# Reading the binding surface of YajD

An isoleucine sits in a loop of our target, the putative HNH nuclease YajD from Clostridium, offering a greasy side chain in a stretch that also carries polar and charged ones. Our starting binder, a helical miniprotein of 64 residues, is modelled against that loop.

The target sequence: MGNRRMMECKSKNCYELTRNESGYCDLHLEEFETKEKERRKRFIERYNKENKYNKFYGSQKWKRLREYVLCRDNYLCQDCLKNNVIKEATEVHHIEKIRLAWDKRYDPDNCISLCSECHKKRDYEKR

The starting binder: MEEMRRIMKQQSFKNLRRVALRVLRRKVGYSEEGNRAIADFKRRFPSEDTHGELVEHFLEVFQL

Predicted complex (target, then binder):
Amino acid sequence: MGNRRMMECKSKNCYELTRNESGYCDLHLEEFETKEKERRKRFIERYNKENKYNKFYGSQKWKRLREYVLCRDNYLCQDCLKNNVIKEATEVHHIEKIRLAWDKRYDPDNCISLCSECHKKRDYEKR
Amino acid sequence: MEEMRRIMKQQSFKNLRRVALRVLRRKVGYSEEGNRAIADFKRRFPSEDTHGELVEHFLEVFQL
Repeated sequence: MGNRRMMECKSKNCYELTRNESGYCDLHLEEFETKEKERRKRFIERYNKENKYNKFYGSQKWKRLREYVLCRDNYLCQDCLKNNVIKEATEVHHIEKIRLAWDKRYDPDNCISLCSECHKKRDYEKR
Repeated sequence: MEEMRRIMKQQSFKNLRRVALRVLRRKVGYSEEGNRAIADFKRRFPSEDTHGELVEHFLEVFQL
């Protein structure tokens, strides 16, 4: 078993050497703990945000809304129809992304039925 | 309704039939009754000779 390598402290303008796994010297362990707390907080926030959307898309309330919108749109892609093409809708797309307009997630006027190609096109145009 | 009829008449019979079958399958599912509905549809609209009838059926079934 070899010795842990000495390295320079990661703190700005610190020239202390450390064997600490964090890469910070003993004088800057508080800075390390603060940055770790911030990193952990960002991960949890992102995880909770993605979990919220997964719960929404898996919910029975969404599935009923999706079927309502498909029936309203006669199971036809509305973008293709606007271009005088008859094509089956396979997706229900939120016109305003629910990440940006969570309060409109159940609003049928914020939903439109699209084929796979038109759904991808709208996603690309929005980034 | 007249706009939708025009658009459907412009579609080839093959394309319109394919879309109508896909939509019908989504509505009826894969039960024995659903499978019979699909078979009845295919028997009713077998060729381009039934294009006009298919257009009217599609409009009626989907209340367009």

Every structure and every shift in binding here comes from computation, not measurement.

The isoleucine is target Ile86, and binder Ile7, Met8, Gln11 and Val19 gather around it. The binder's second helix also reaches target Glu88 and Tyr75, while its far end meets target Asn74. In each round, a script makes replacements in the working design, meaning the best binder so far.

## The Ile86 loop and its flanks

Round one brings Met4Val, Gln11Leu and Asn15Thr. Binder Met4 rests on target Leu81, and binder Asn15 only grazes target Ile86. Binder Gln11, in a loop, lies against that isoleucine and hydrogen-bonds to the target backbone at Asn84. Relative to the working design, the trio makes the predicted interaction weaker. No reliable bound arrangement emerges. Leucine cannot make glutamine's hydrogen bond, which may matter, but any of the replacements could contribute.

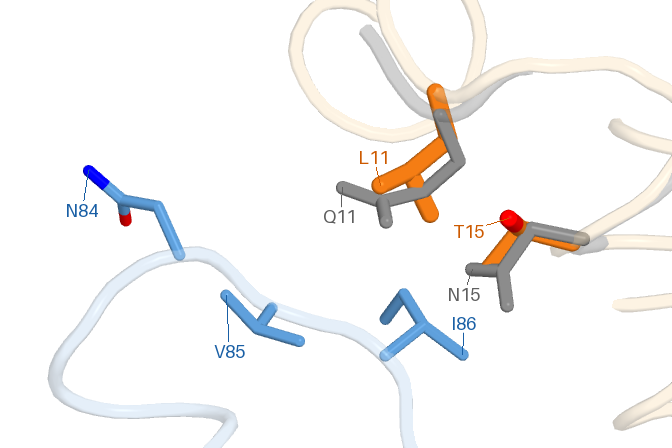
Gln11Leu and Asn15Thr, laid onto the earlier pose beside target Asn84, Val85 and Ile86, with old side chains gray, new ones orange and target residues blue. Each close-up shows one of several predicted models, with close polar atoms joined by dashes; only those that persist from model to model count as bonds in the text.

Round two pairs Gln11Met, at that same glutamine, with Val19Arg. Binder Val19, on the second helix, lies across target Ile86, Lys87 and Glu88. The variant is expected to bind less avidly than the working design. Its placement is uncertain, though we can infer possible costs: the glutamine's amide is gone, and a long charged chain replaces a compact hydrophobic one.

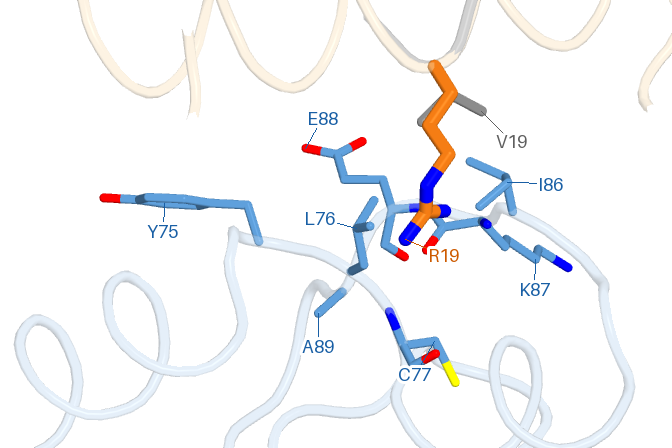
Val19Arg, laid onto the earlier pose near target Tyr75, Ile86, Lys87 and Glu88.

Round three combines Gln11Leu with Arg26Ala and Leu64Gln. Binder Arg26 leans on target Tyr75, forms a salt bridge with target Glu88 and hydrogen-bonds to the target backbone at Ala89. Binder Leu64 touches target Asn74. Under these replacements, modelled binding is worse, and no trustworthy pose remains. Removing polar links at both the glutamine and the arginine is a plausible cause.

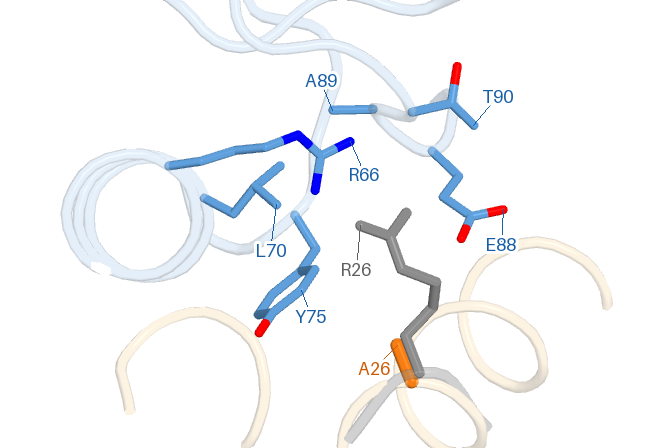
Arg26Ala, overlaid on the earlier pose with target Arg66, Tyr75, Glu88 and Ala89.

## The Asn74 side and the periphery

Round four takes Leu64Gln alone, changing the binder's last residue where it meets target Asn74. This variant is predicted to engage the target about as strongly as the working design does, and it is not kept. The glutamine finds no lasting partner, so the leucine's contact appears dispensable.

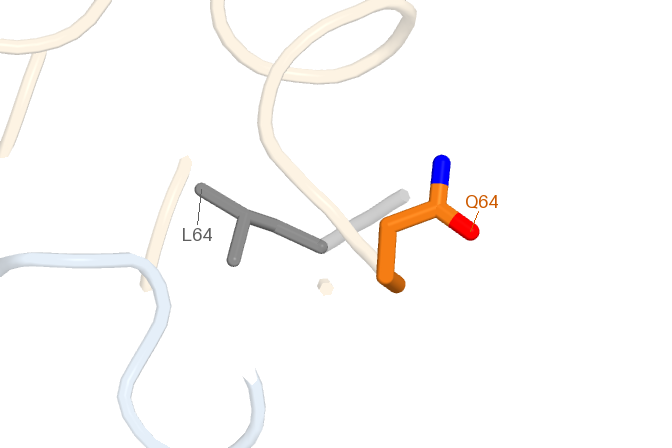
Leu64Gln, with the old binder laid onto the new pose and no target residue near enough to draw.

Round five makes Gln11Phe and Lys27Asn. The glutamine holds target Asn84 and Ile86, while the lysine, on the second helix, lies against target Tyr75. As a result of the pair, predicted affinity is lost. We get no dependable pose, but suspicion falls on binder position 11, whose replacement is common to every setback so far.

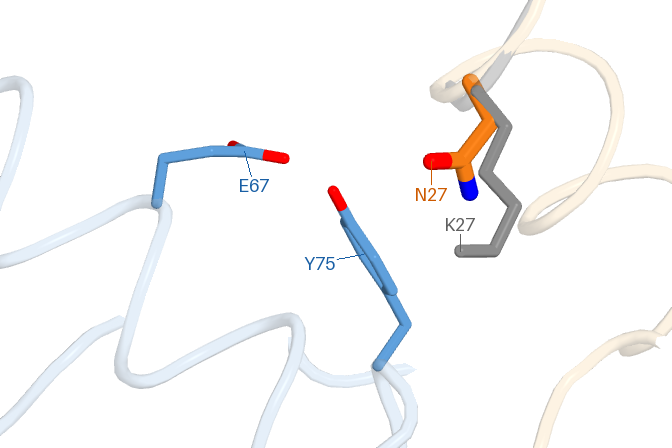
Lys27Asn, overlaid on the earlier pose beside target Glu67 and Tyr75.

Round six is Arg18Lys, at a second-helix position with no stable target contact. The replacement makes the computed interaction neither stronger nor weaker, and the working design stands. Lysine keeps the positive charge and likewise finds no partner, which probably explains the tie.

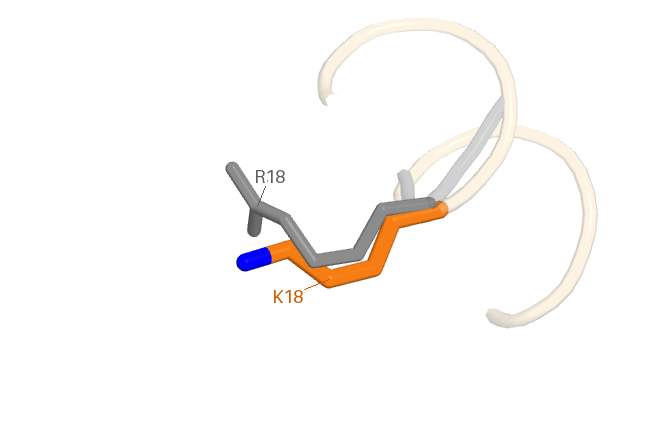
Arg18Lys, with no target residue close enough to show.

Round seven is His57Phe, on the fourth helix, where the histidine has no steady hold on the target. The variant is expected to bind about as well as the working design and is set aside. The new ring makes no lasting contact either.

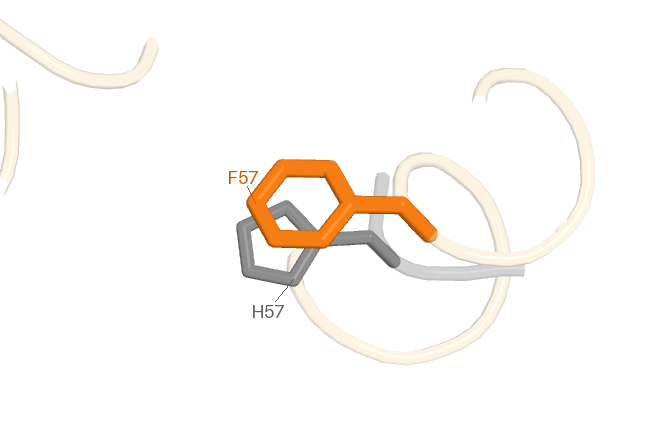
His57Phe, with no target residue within drawing distance.

## The edges of Ile86 and Leu76

Round eight tries Asn15Ser, where the binder's second helix brushes target Ile86. Under this replacement, predicted binding is essentially unaffected, so asparagine stays. Serine loses the light touch, and binder Gln11 moves its hydrogen bond from the backbone of target Asn84 to that of Ile86, apparently an even trade.

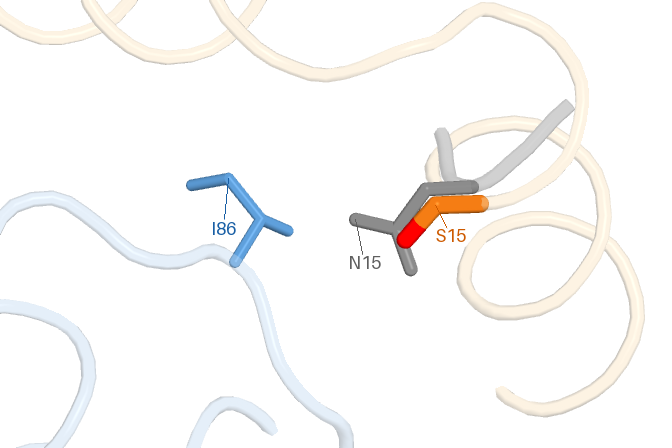
Asn15Ser beside target Ile86.

Round nine tries Phe58Tyr, at a fourth-helix ring that just reaches target Leu76. In the model, the variant engages the target about as strongly as the working design does, and it is not adopted. Tyrosine presses on target Leu76 and hydrogen-bonds to the backbone of target Asn74. Other contacts rearrange, including a new hydrogen bond from binder Lys27 to target Tyr75. Why no gain? Polar groups give up water to bond with each other, and that cost may cancel the benefit.

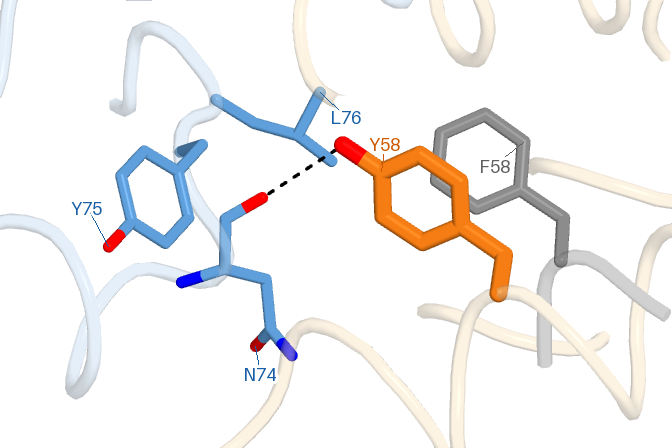
Phe58Tyr with target Asn74, Tyr75 and Leu76.

## From Glu88 back along the loop

Round ten brings Glu3Lys, Arg26His and Phe62Leu. Binder Glu3 has no regular target partner, and binder Phe62 rests on target Asn74. Binder Arg26 holds target Tyr75, Glu88 and Ala89, but also sits near the like charge of target Arg66. As a result of these replacements, predicted affinity is gained, and all three enter the working design.

Binder His26 still meets target Tyr75 and hydrogen-bonds to target Glu88, whose salt bridge passes to binder Arg22. Binder Leu62 stays on target Asn74, and binder Lys3 remains unengaged. Binder Val23 and Lys27 let go of target Tyr75, and binder Leu64 leaves target Asn74. A mostly neutral histidine may ease repulsion while preserving contacts that alanine could not, but no replacement here is tested alone.

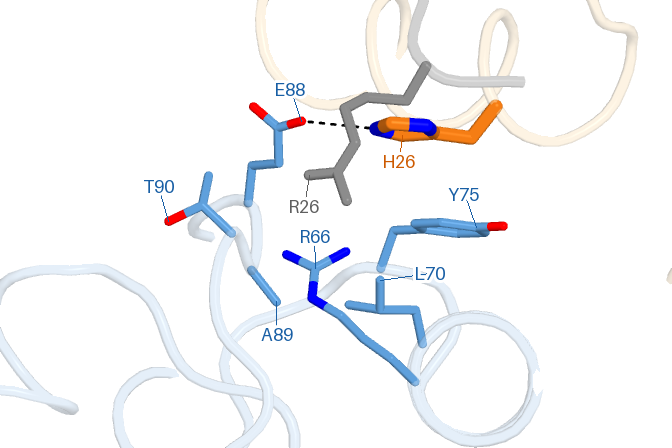
Arg26His among target Arg66, Tyr75, Glu88 and Ala89.

Round eleven makes Gln11Met, Asn15Leu and Phe58Met. Binder Gln11 now hydrogen-bonds to the target backbone at Asn84 and Ile86, and binder Asn15 does so at Ile86. Binder Phe58 skims target Leu76 and Ile86. Relative to the working design, this set makes the modelled interaction far weaker. No convincing pose is found. Hydrophobic side chains would leave those backbone groups without their partners, and losing the ring may add to the damage.

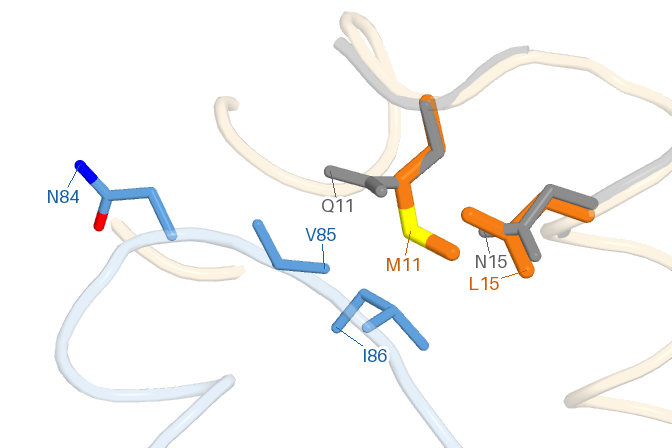
Gln11Met and Asn15Leu, laid onto the earlier pose by target Asn84, Val85 and Ile86.

Round twelve pairs Gln11Leu with Arg22Ala, changing the glutamine on the target backbone and the arginine paired with target Glu88. The variant is predicted to bind less avidly than the working design. It cannot be placed with confidence. Both replacements remove polar links to the same loop, so either or both may be responsible.

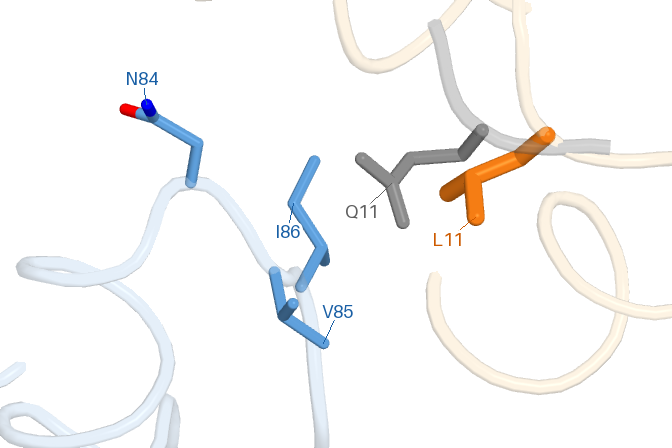
Gln11Leu with target Asn84, Val85 and Ile86.

## The first helix

Round thirteen combines Met8Leu with Arg18Lys. Binder Met8 lies against target Ile86, while binder Arg18 has no steady contact. Under this pair, computed binding is better, and both are carried forward. The leucine keeps the contact with target Ile86, the new lysine stays free, and binder Lys27 gains a hydrogen bond to target Asn74. Leucine, less flexible than methionine, may settle against the isoleucine at lower cost. The earlier tie for Arg18Lys points that way, but it comes from a different working design.

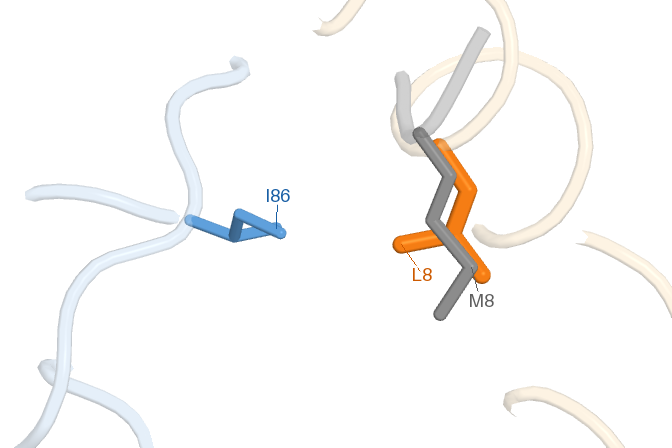
Met8Leu next to target Ile86.

Round fourteen makes Ile7Glu, Leu8Asn and Lys27Met. The old residues respectively touch target Asn84, rest on target Ile86 and hydrogen-bond to target Asn74. The variant is predicted to engage the target far less strongly than the working design does. With no credible pose, we can only infer that polar groups spoil the first helix's hydrophobic face, while methionine forfeits the lysine's hydrogen bond.

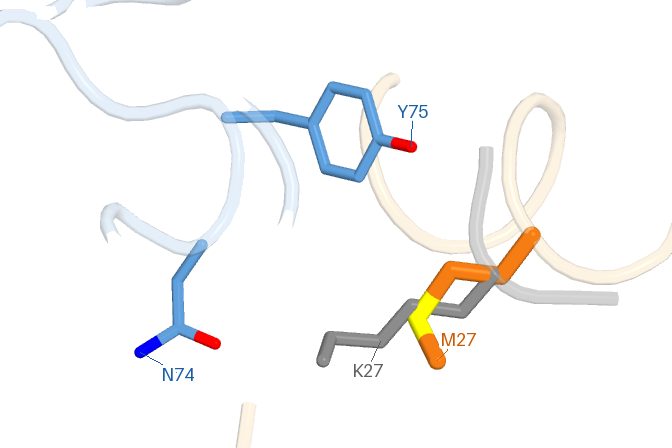
Lys27Met, overlaid on the earlier pose near target Asn74 and Tyr75.

## The fourth helix

Round fifteen is Phe58Leu, at the ring that lightly touches target Leu76 and Ile86. As a result, modelled affinity is lost, and phenylalanine stays. Leucine makes no stable target contact. Binder Val23 regains target Tyr75, but the hydrogen bonds from binder Asn15 and Lys27 disappear. Since tyrosine is tolerated in round nine, an aromatic ring here may help seat the binder.

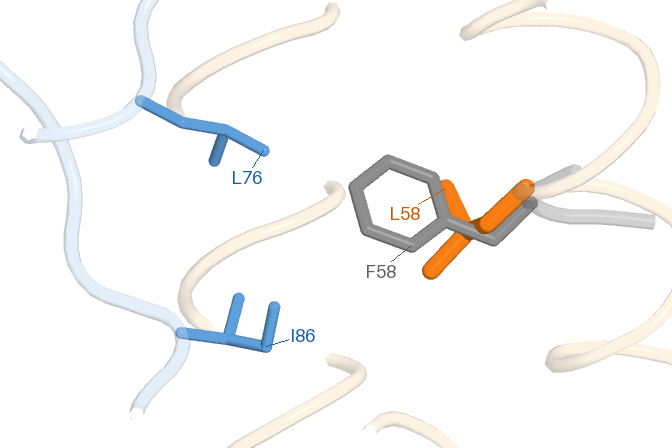
Phe58Leu with target Leu76 and Ile86.

Round sixteen returns to His57Phe, where the histidine still has no regular target partner. Relative to the working design, the replacement makes the predicted interaction far stronger, and it is kept. The phenylalanine has no steady contact either, and the only addition is binder Val19 against target Lys87. The contacts do not explain so large a gain. Because the same replacement ties in round seven, its effect seems to depend on the intervening changes, perhaps through packing within the binder.

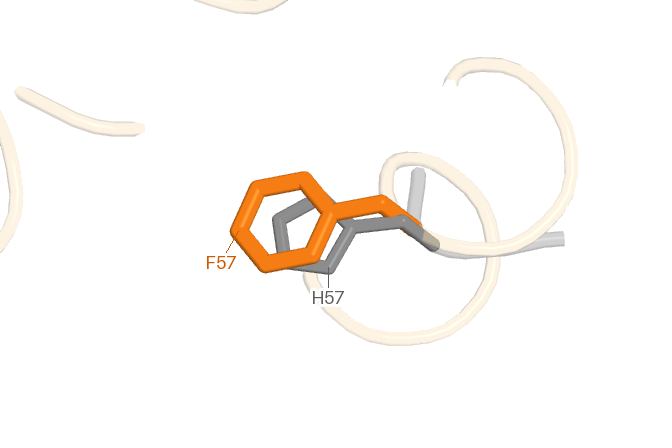
His57Phe, with no target residue near enough to appear.

## Either side of Ile86

Round seventeen pairs Ile7Ser with Val19Phe. Binder Ile7 touches target Asn84, and binder Val19 sits against target Ile86 and Lys87. The variant is expected to bind far less avidly than the working design, and the pose shifts. The serine meets target Val85 and hydrogen-bonds to the target backbone at Ile86, while the phenylalanine spreads over target Tyr75, Leu76, Lys87 and Glu88. Binder Lys3 and Met4 pick up target Asn84, but that methionine leaves target Leu81. Binder Gln11 loses its bond to target Asn84 and its packing against target Ile86. The larger ring, the smaller serine or both may unseat the binder.

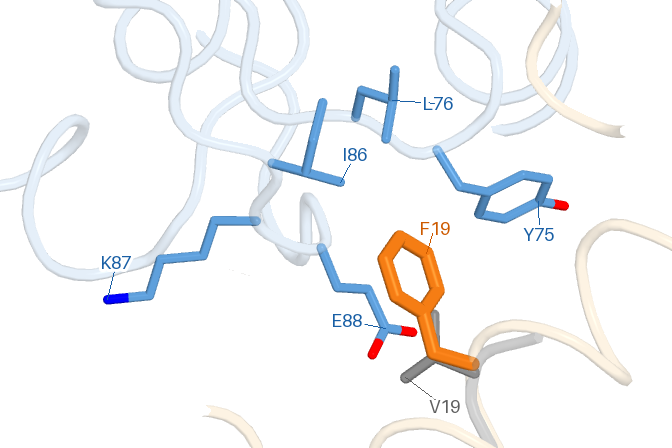
Val19Phe, with the old binder laid onto the new pose, among target Tyr75, Leu76, Ile86, Lys87 and Glu88.

## The whole interface

The best design overall comes from round sixteen and is predicted to bind far better than the start. It carries Glu3Lys, Met8Leu, Arg18Lys, Arg26His, His57Phe and Phe62Leu.

Its sequence: MEKMRRILKQQSFKNLRKVALRVLRHKVGYSEEGNRAIADFKRRFPSEDTHGELVEFFLEVLQL

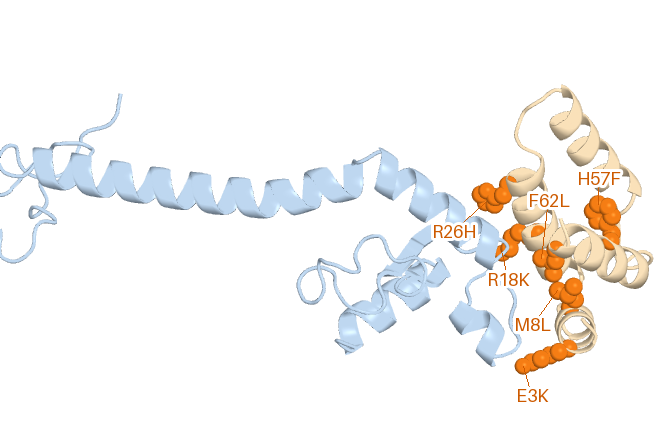
The final complex, with the target pale blue, the binder pale orange and side chains that differ from the start as orange spheres.

So what does this target want? The predictions favor hydrophobic cover for target Ile86, with leucine at binder position 8, a compact valine at 19 and an aromatic ring at 58. Alongside, binder Met4 and Ile7 rest on target Leu81 and Asn84. They also favor glutamine at binder position 11 to hydrogen-bond with the loop's backbone: every variant lacking it fares worse, although it is never replaced alone. Binder Asn15 bonds to the same backbone, with serine tolerated in the starting design.

At the flanks, the favored arrangement pairs target Glu88 with binder Arg22 and His26, the histidine also lying on target Tyr75, while binder Lys27 and Leu62 meet target Asn74. Phenylalanine at binder position 57 helps in this setting without steadily touching the target.

The predictions argue against combinations that put greasy side chains in place of the backbone-bonding amides, polar ones on the first helix's contact face, or bulky ones at binder position 19. They favor preserving the fit around target Ile86 over adding contacts that disturb it.